Side-chain swaps in a minibinder against a Microbacterium YdhG-like protein

The binder covered a patch of loops and adjoining strands on a YdhG-like domain-containing protein from Microbacterium. This surface combined a glycine-flanked tyrosine, a cluster of methionine and aromatic side chains, and several basic residues. Both the structures and the binding effects described here were computed, not measured, and may be mistaken.

Target sequence: MGTIDDYLTDLDAADRAVIDRVYAIATEEVPDAEQGKGYGMPALVLAGKPLLSVMRAKKHIGVYPFSPEAVAAVAGLLDGHPDISVDKGTIRFQPEHPLPEDAVRALVRARVAQIDAA

Starting binder, a helical protein of 93 residues: NEEKEEKKVEKKLKKILKKFIKALKKGLTIKEAAKKVKKEMKKLYEDNKDLLYDAIMNIAASGAFGVELLESYPSKAPIDEVVDEAFDFIFSH

Modelled complex:
Amino acid sequence: MGTIDDYLTDLDAADRAVIDRVYAIATEEVPDAEQGKGYGMPALVLAGKPLLSVMRAKKHIGVYPFSPEAVAAVAGLLDGHPDISVDKGTIRFQPEHPLPEDAVRALVRARVAQIDAA
Amino acid sequence: NEEKEEKKVEKKLKKILKKFIKALKKGLTIKEAAKKVKKEMKKLYEDNKDLLYDAIMNIAASGAFGVELLESYPSKAPIDEVVDEAFDFIFSH
């Protein structure tokens, strides 16, 4: 029973589906990641460092790779997609317009590279 | 106006984190310092559910904790890990 699994159980079905999809892609990319916490949020953890958290915020789904560098690395892949926005440490999307799979993979790879270089 | 509310939450979070760091600079352990801000942090979360995550990540992403606040703190760990441990204590209890 994991921190992410517990979190997903409490979500509305639409939010659960889109969040679970992002975690599924990330886990496929990083099979060694485990469920844990980052800054109190349910998150994938790799080598003791938070890798990725995806959560329902008030008006969007928030994607938190714990790295402004990782967000910056994928910002160009998100240009032109409706209802997707970026901030320094956050990518935001709506369930109706989920993140592209290639953007999720690139985001996670960028954070993994950062974790590995530490 | 959601943007305005997020900025207010971020400002409140920074204020709470500054109290935490100040306690660390006075010699308190991470657990002791986290305990001093636990009630305020939980209230911030309860009052601002679903806005707090963005605020946490914006502050962490800025790197502001490490340069301004820990110069005198004899930490063996990066500020990100110190703050993460504090959050773990606050929201695990």
């Amino acid at each position: 029973m994991g921190t992410i699994d517990d979190y997903l159980t409490d979500l509305d079905a639409a939010d659960r589906a889109v969040i679970d999809r992002v975690y599924a892609i990330a886990t496929e990319e990083v099979p060694d990641a485990e469920q844990g916490k980052g800054y109190g949020m349910p998150a994938l953890v790799l080598a003791g460092k938070p890798l990725l958290s995806v959560m329902r915020a008030k008006k969007h789904i928030g994607v938190y790779p714990f790295s402004p560098e990782a967000v910056a690395a994928v910002a160009g892949l998100l240009d032109g997609h409706p209802d997707i926005s970026v901030d320094k440490g956050t990518i935001r999307f709506q369930p109706e317009h989920p993140l592209p799979e290639d953007a999720v993979r690139a985001l996670v790879r960028a954070r993994v590279a950062q974790i590995d270089a530490a | 106006n959601e943007e305005k509310e997020e900025k207010k939450v971020e400002k409140k979070l920074k204020k709470i984190l500054k109290k935490f760091i100040k306690a660390l600079k006075k010699g308190l352990t991470i657990k002791e310092a986290a305990k001093k801000v636990k009630k305020e942090m939980k209230k911030l979360y309860e009052d601002n559910k679903d806005l707090l995550y963005d605020a946490i990540m914006n502050i962490a992403a800025s790197g502001a904790f490490g340069v301004e606040l820990l110069e005198s703190y004899p930490s063996k760990a990066p500020i990100d890990e110190v703050v993460d441990e504090a959050f773990d204590f606050i929201f695990s209890h």

In the starting model, binder helix 3 lay against the target's Met41, Tyr64 and Phe66, helix 5 met its Tyr39, and helix 1 reached its Lys59 and Arg92. Every swap was made in the binder, and each mutant was built from and compared with the current lead, initially the starting design.

1. Glutamate 2 to aspartate, leucine 51 to methionine, aspartate 54 to proline and phenylalanine 87 to leucine together underperformed in silico. The mutant had no reliable docked position. Binder Asp54 had hydrogen-bonded to the target's His60 and Tyr64 and formed a salt bridge with its Arg92. Proline cannot supply those bonds and tends to distort helices, making it a plausible but unproven culprit.

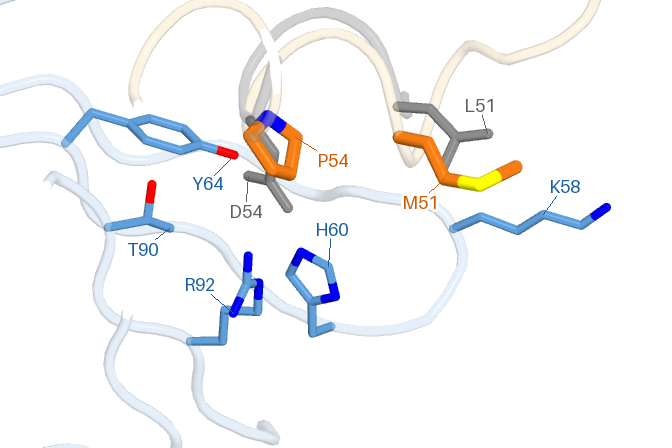
Aspartate 54 to proline and leucine 51 to methionine near target Lys58, His60, Tyr64 and Arg92, with old side chains gray, new ones orange and target residues blue. Only one of the repeated predictions is pictured each time, with dashes for its possible hydrogen bonds; some don't hold up in repeat predictions, and the text doesn't count them.

2. Glutamate 2 to aspartate alone was predicted to be harmless. The shorter acid in helix 1 still rested against the target's Lys59 and added a salt bridge to it. That brought no clear benefit, perhaps because exposed charges are already well satisfied by water, and the swap was not kept.

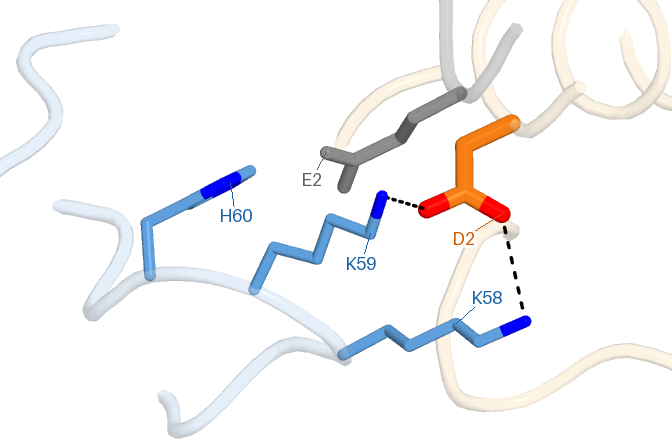
Glutamate 2 to aspartate beside target Lys58, Lys59 and His60.

3. With leucine 51 to valine, predicted affinity stayed about level. The smaller helix 3 residue lost its packing against the target's Lys58, while binder Phe91 gained a backbone hydrogen bond to target Lys37. The leucine contact appeared dispensable, but the current lead stayed in place.

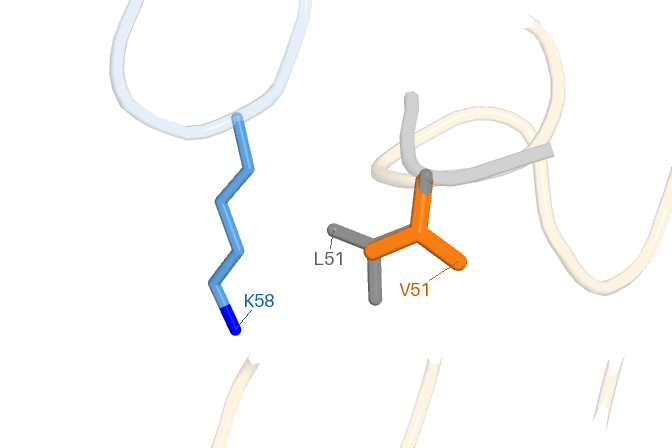
Leucine 51 to valine near target Lys58.

4. The modelled interface improved with tyrosine 53 to phenylalanine, isoleucine 79 to alanine, glutamate 81 to aspartate and aspartate 88 to asparagine. Without its hydroxyl, the ring at 53 stayed on the target's Met41 and Met55 and exchanged Tyr64 for Gly40. In helix 5, Asp81 formed a salt bridge with target Lys49, which glutamate had only grazed. Binder Asn88 packed against target Lys37 and hydrogen-bonded to the backbone of Tyr39 and Gly40, as suits an amide that both donates and accepts. Position 79 had no lasting contact either way. Elsewhere, binder Met57 reached target Tyr39, and binder Phe91 engaged target Lys37 and Gly40. The credit could not be divided, and all four swaps entered the current lead.

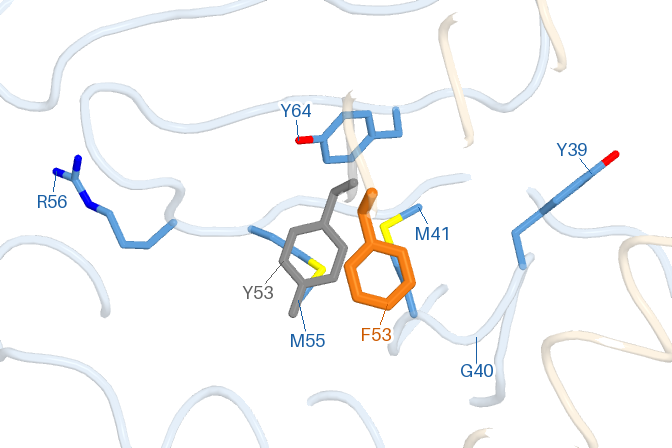
Tyrosine 53 to phenylalanine among target Gly40, Met41, Met55 and Tyr64.

5. Aspartate 81 to tyrosine was predicted to be harmful. The salt bridge to target Lys49 disappeared, and the ring found no stable partner. Binder Glu2 and Asp54 also lost contacts with target Lys59 and His60, respectively. This single swap suggested that a short acid suited the site better than a bulky neutral group.

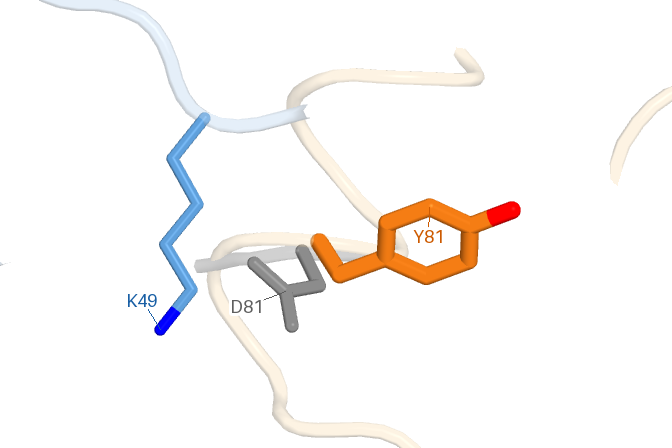
Aspartate 81 to tyrosine near target Lys49.

6. Predicted affinity fell sharply for aspartate 54 to threonine, isoleucine 56 to alanine, asparagine 58 to isoleucine and phenylalanine 91 to methionine. No dependable complex emerged. The mutant gave up the acid bonded to target His60 and Tyr64, shrank a side chain lying on Tyr39, and removed the ring over Gly40. Any of these losses could have mattered.

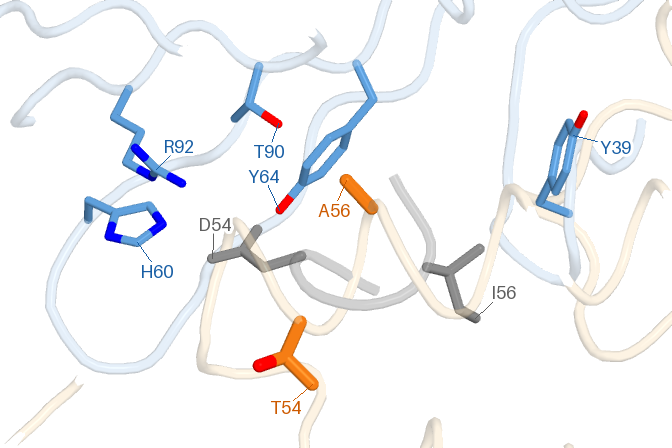
Aspartate 54 to threonine and isoleucine 56 to alanine, overlaid on the earlier pose, near target Tyr39, His60 and Tyr64.

7. A mutant combining glutamate 2 to lysine, aspartate 50 to serine, phenylalanine 53 to methionine and methionine 57 to valine underperformed badly in silico. Binder Met57 had spanned the target's Tyr39, Met41, Tyr64 and Phe66, whereas the short, branched valine reached only Tyr64 and Gly89. Binder positions 2, 50 and 53 lost target Lys59, Lys58 and Gly40, respectively. Thinner hydrophobic packing probably contributed, as may placing a lysine near a basic loop.

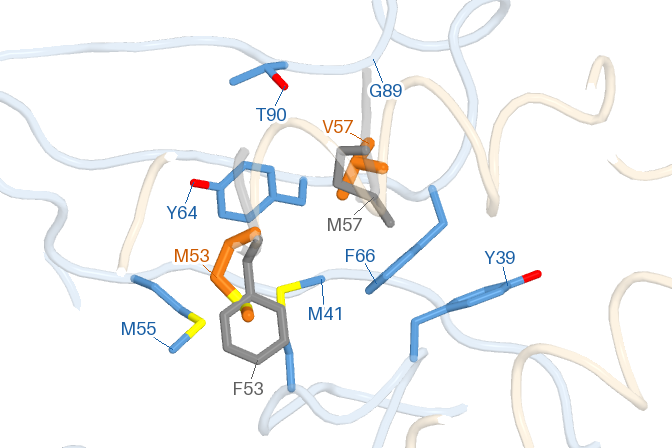
Methionine 57 to valine and phenylalanine 53 to methionine near target Tyr39, Met41, Tyr64 and Phe66.

8. Phenylalanine 53 to aspartate, methionine 57 to isoleucine, alanine 60 to valine and phenylalanine 91 to methionine were predicted to be very harmful together. The binder's placement became uncertain. A charge replaced the ring that had covered target Met41 and Met55, and a branched residue replaced the flexible Met57. Both seemed poor matches for this nonpolar patch, though neither was tested alone.

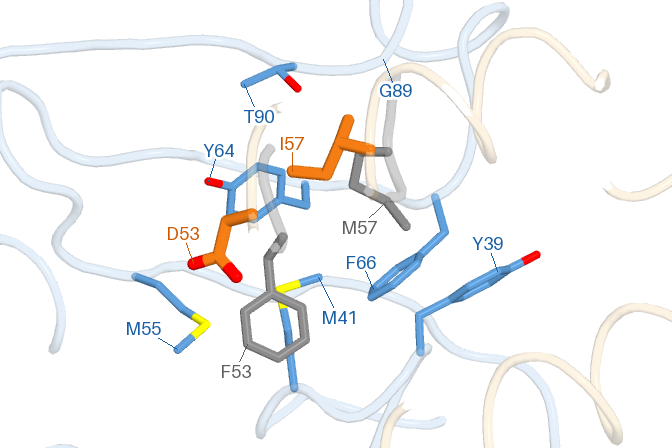
Methionine 57 to isoleucine and phenylalanine 53 to aspartate, overlaid on the earlier pose, near target Met41, Met55 and Tyr64.

9. Predicted affinity rose with glutamate 6 to arginine, lysine 35 to glutamate, aspartate 80 to lysine and valine 83 to leucine. The contacts did not readily explain why. Position 80 kept its backbone hydrogen bond to target Tyr39, and position 35 stayed off the interface. Binder Glu6 had no persistent partner by this stage, and its replacement sat near the like charge of target Arg92. The larger Leu83 may have fitted target Tyr39 better, although valine had packed there too. This mutant became the current lead.

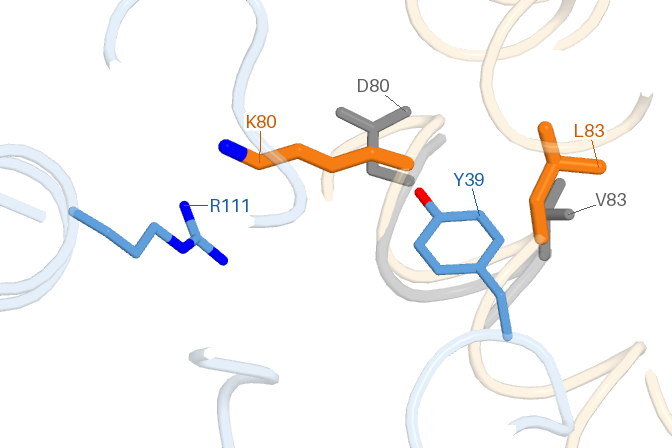
Aspartate 80 to lysine and valine 83 to leucine with target Tyr39 and Arg111.

10. Phenylalanine 87 to methionine left the modelled interface about as good as before. Both helix 5 side chains packed against target Tyr39, suggesting that nonpolar bulk was enough here without an aromatic ring. The current lead kept its phenylalanine.

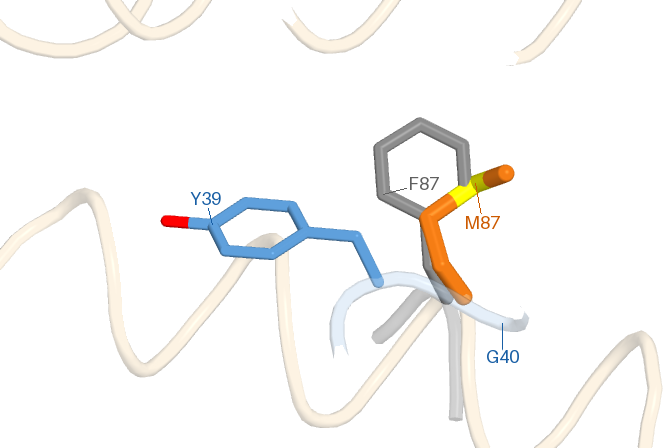
Phenylalanine 87 to methionine beside target Tyr39 and Gly40.

11. The modelled interface deteriorated severely with arginine 6 to glutamate, alanine 61 to serine, serine 72 to lysine and aspartate 84 to threonine. The mutant could not be placed with confidence, even with the like-charge pairing at target Arg92 removed. Binder Ala61 had nestled against target Pro68 and Lys88, and binder Asp84 had bonded to the Tyr39 backbone. Added polarity at 61 or shorter reach at 84 might have been responsible.

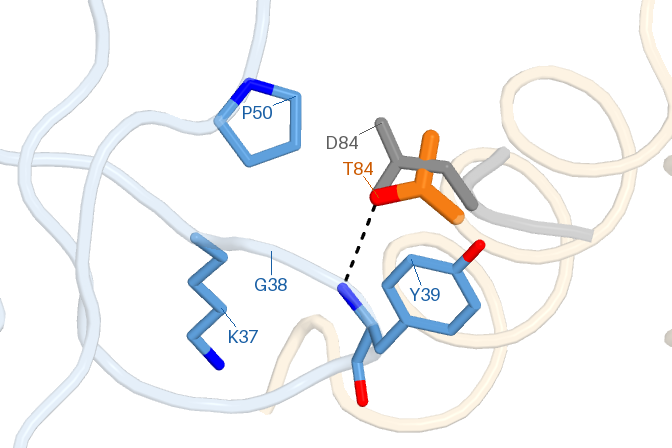
Aspartate 84 to threonine near target Lys37, Gly38, Tyr39 and Pro50.

12. Glutamate 2 to lysine, aspartate 54 to tyrosine, phenylalanine 87 to valine and asparagine 88 to leucine made predicted affinity fall steeply. No trustworthy pose remained. The mutant lacked the acids that had engaged target His60, Tyr64 and Arg92, and leucine could not reproduce the amide's bonds to the Tyr39 and Gly40 backbone. Polar anchors were probably lost at both ends of the site.

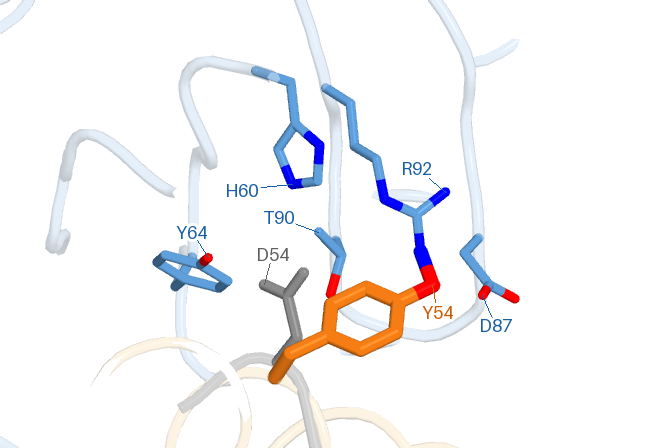
Aspartate 54 to tyrosine among target His60, Tyr64 and Arg92.

13. Aspartate 84 to asparagine outperformed the current lead in silico. This helix 5 residue kept its hydrogen bond to the target's Tyr39 backbone and its packing on that residue, and now also touched target Pro50. A neutral amide of nearly the same shape probably cost less to shield from water than a charged acid. The gain belonged to this swap alone, and it was carried forward.

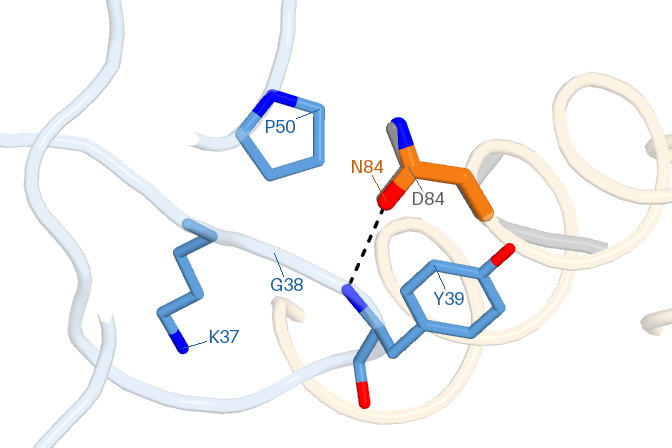
Aspartate 84 to asparagine beside target Gly38, Tyr39 and Pro50.

14. Predicted affinity fell with arginine 6 to lysine, alanine 64 to glycine, lysine 80 to aspartate and leucine 83 to valine. Binder Lys6 gained a salt bridge to target Asp87, and positions 80 and 83 still met target Tyr39. However, binder Glu2 and Asp54 both lost hydrogen bonds to target His60, which may have outweighed the new bridge. Glycine could also have loosened helix 4, though position 64 had no lasting target contact.

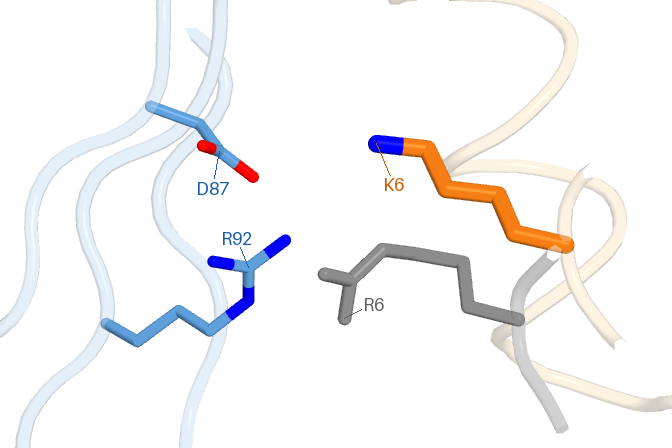
Arginine 6 to lysine near target Asp87 and Arg92.

15. Phenylalanine 53 to isoleucine, asparagine 84 to phenylalanine, phenylalanine 87 to isoleucine and phenylalanine 91 to leucine underperformed by a wide margin in silico. The model settled on no convincing arrangement. Three flat rings that had lain along the target's Tyr39 to Met41 loop became branched chains, and position 84 lost its hydrogen-bonding amide. Hydrophobicity alone apparently could not replace shape and polar pairing.

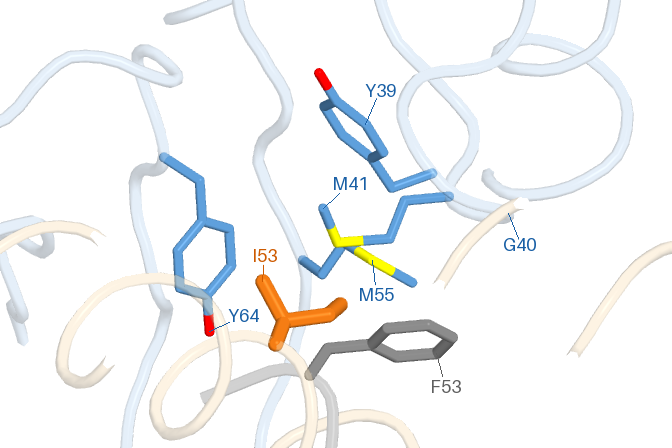
Phenylalanine 53 to isoleucine near target Tyr39, Gly40, Met41 and Met55.

16. Glutamate 40 to aspartate made no real difference in silico. Neither acid at this helix 2 position made a sustained contact with the target, and the charge was unchanged. The swap was not adopted.

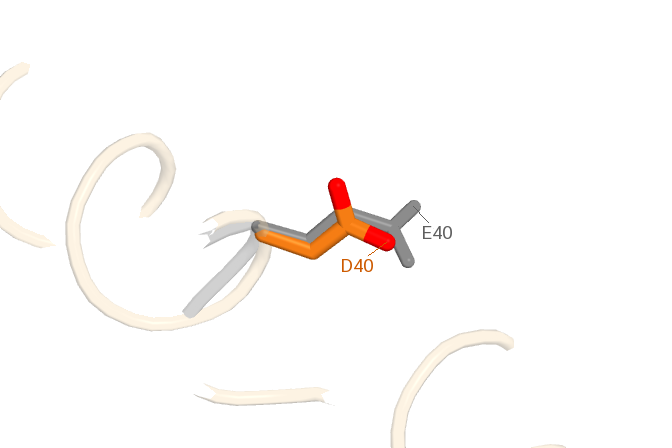
Glutamate 40 to aspartate, with no target residue near enough to be drawn.

17. Leucine 83 to valine, asparagine 84 to threonine, phenylalanine 87 to methionine and asparagine 88 to alanine were predicted to be strongly harmful. The docking became unreliable. Methionine 87 had been tolerated alone and valine 83 had docked in earlier designs, so suspicion fell mainly on losing both amides that held the target's backbone at Tyr39 and Gly40.

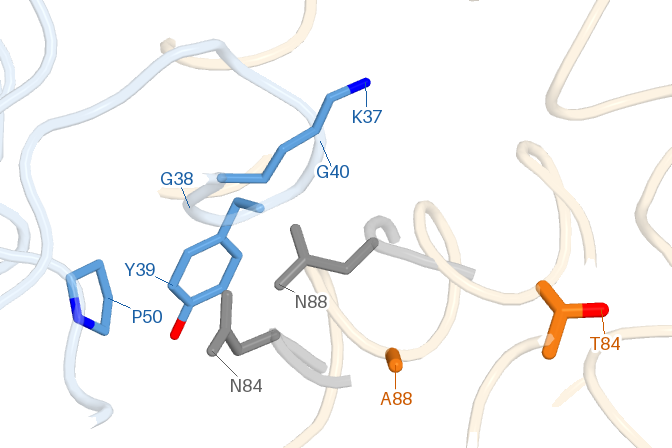
Asparagine 84 to threonine and asparagine 88 to alanine, overlaid on the earlier pose, beside target Lys37, Tyr39, Gly40 and Pro50.

18. With glutamate 2 to histidine, arginine 6 to histidine, aspartate 81 to asparagine and phenylalanine 87 to methionine, the modelled interface deteriorated. Binder His2 lost the hydrogen bond to target His60, and binder His6 only brushed target His60 and Arg92. Binder Met87 still covered target Tyr39. Neutral Asn81 lost the salt bridge to target Lys49, as tyrosine had, again suggesting that charge mattered there.

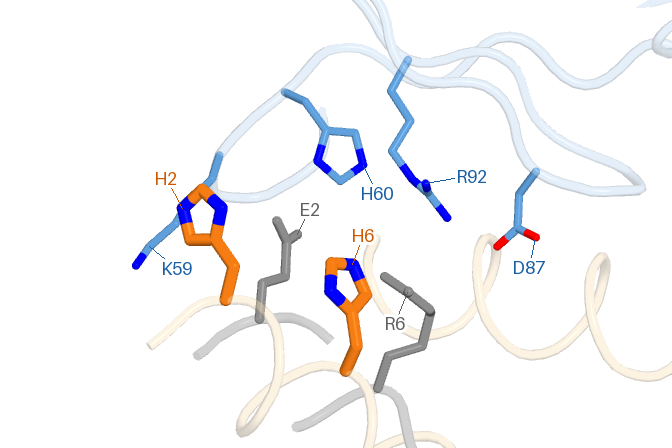
Glutamate 2 to histidine and arginine 6 to histidine near target Lys59, His60 and Arg92.

The best design was mutant 13, which carried the swaps of mutants 4 and 9 plus aspartate 84 to asparagine. It far outperformed the starting design in silico, and its interface was modelled with confidence.

Final binder sequence: NEEKERKKVEKKLKKILKKFIKALKKGLTIKEAAEKVKKEMKKLYEDNKDLLFDAIMNIAASGAFGVELLESYPSKAPAKDVLNEAFNFIFSH

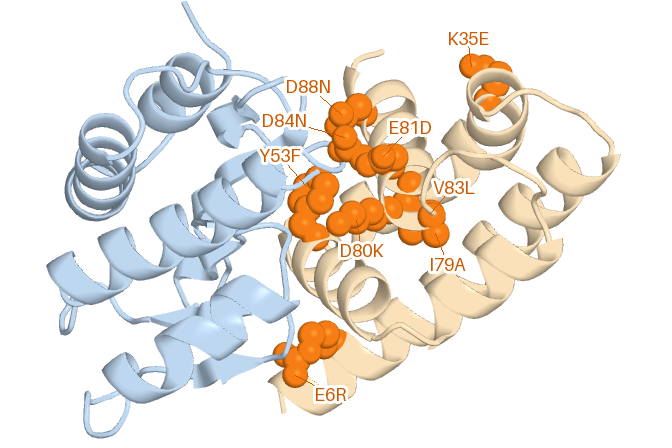
The final complex, with the target pale blue, the binder pale orange and side chains that differ from the start as orange spheres.

The predictions favored a binder that surrounded the target's Tyr39 with nonpolar side chains, from positions 56, 57, 60, 83 and 87, with phenylalanine or methionine serving at 87. They favored asparagines at binder positions 84 and 88 to bond with that loop's backbone, and rings at 53 and 91 over target Gly40. A long, flexible Met57 reached target Met41, Tyr64 and Phe66, while a small Ala61 fitted against target Pro68 and Lys88.

Around this core, the models preferred binder acids: Asp81 for target Lys49, Asp54 for target His60, Tyr64 and Arg92, and either acid at position 2 for target Lys59. Single swaps supported Asn84 and Asp81 most directly, while most other preferences were inferred from grouped changes. The predictions argued against removing those acids or amides, putting charge or short branched residues at 53 and 57, and assuming that an extra salt bridge would be enough to improve a design.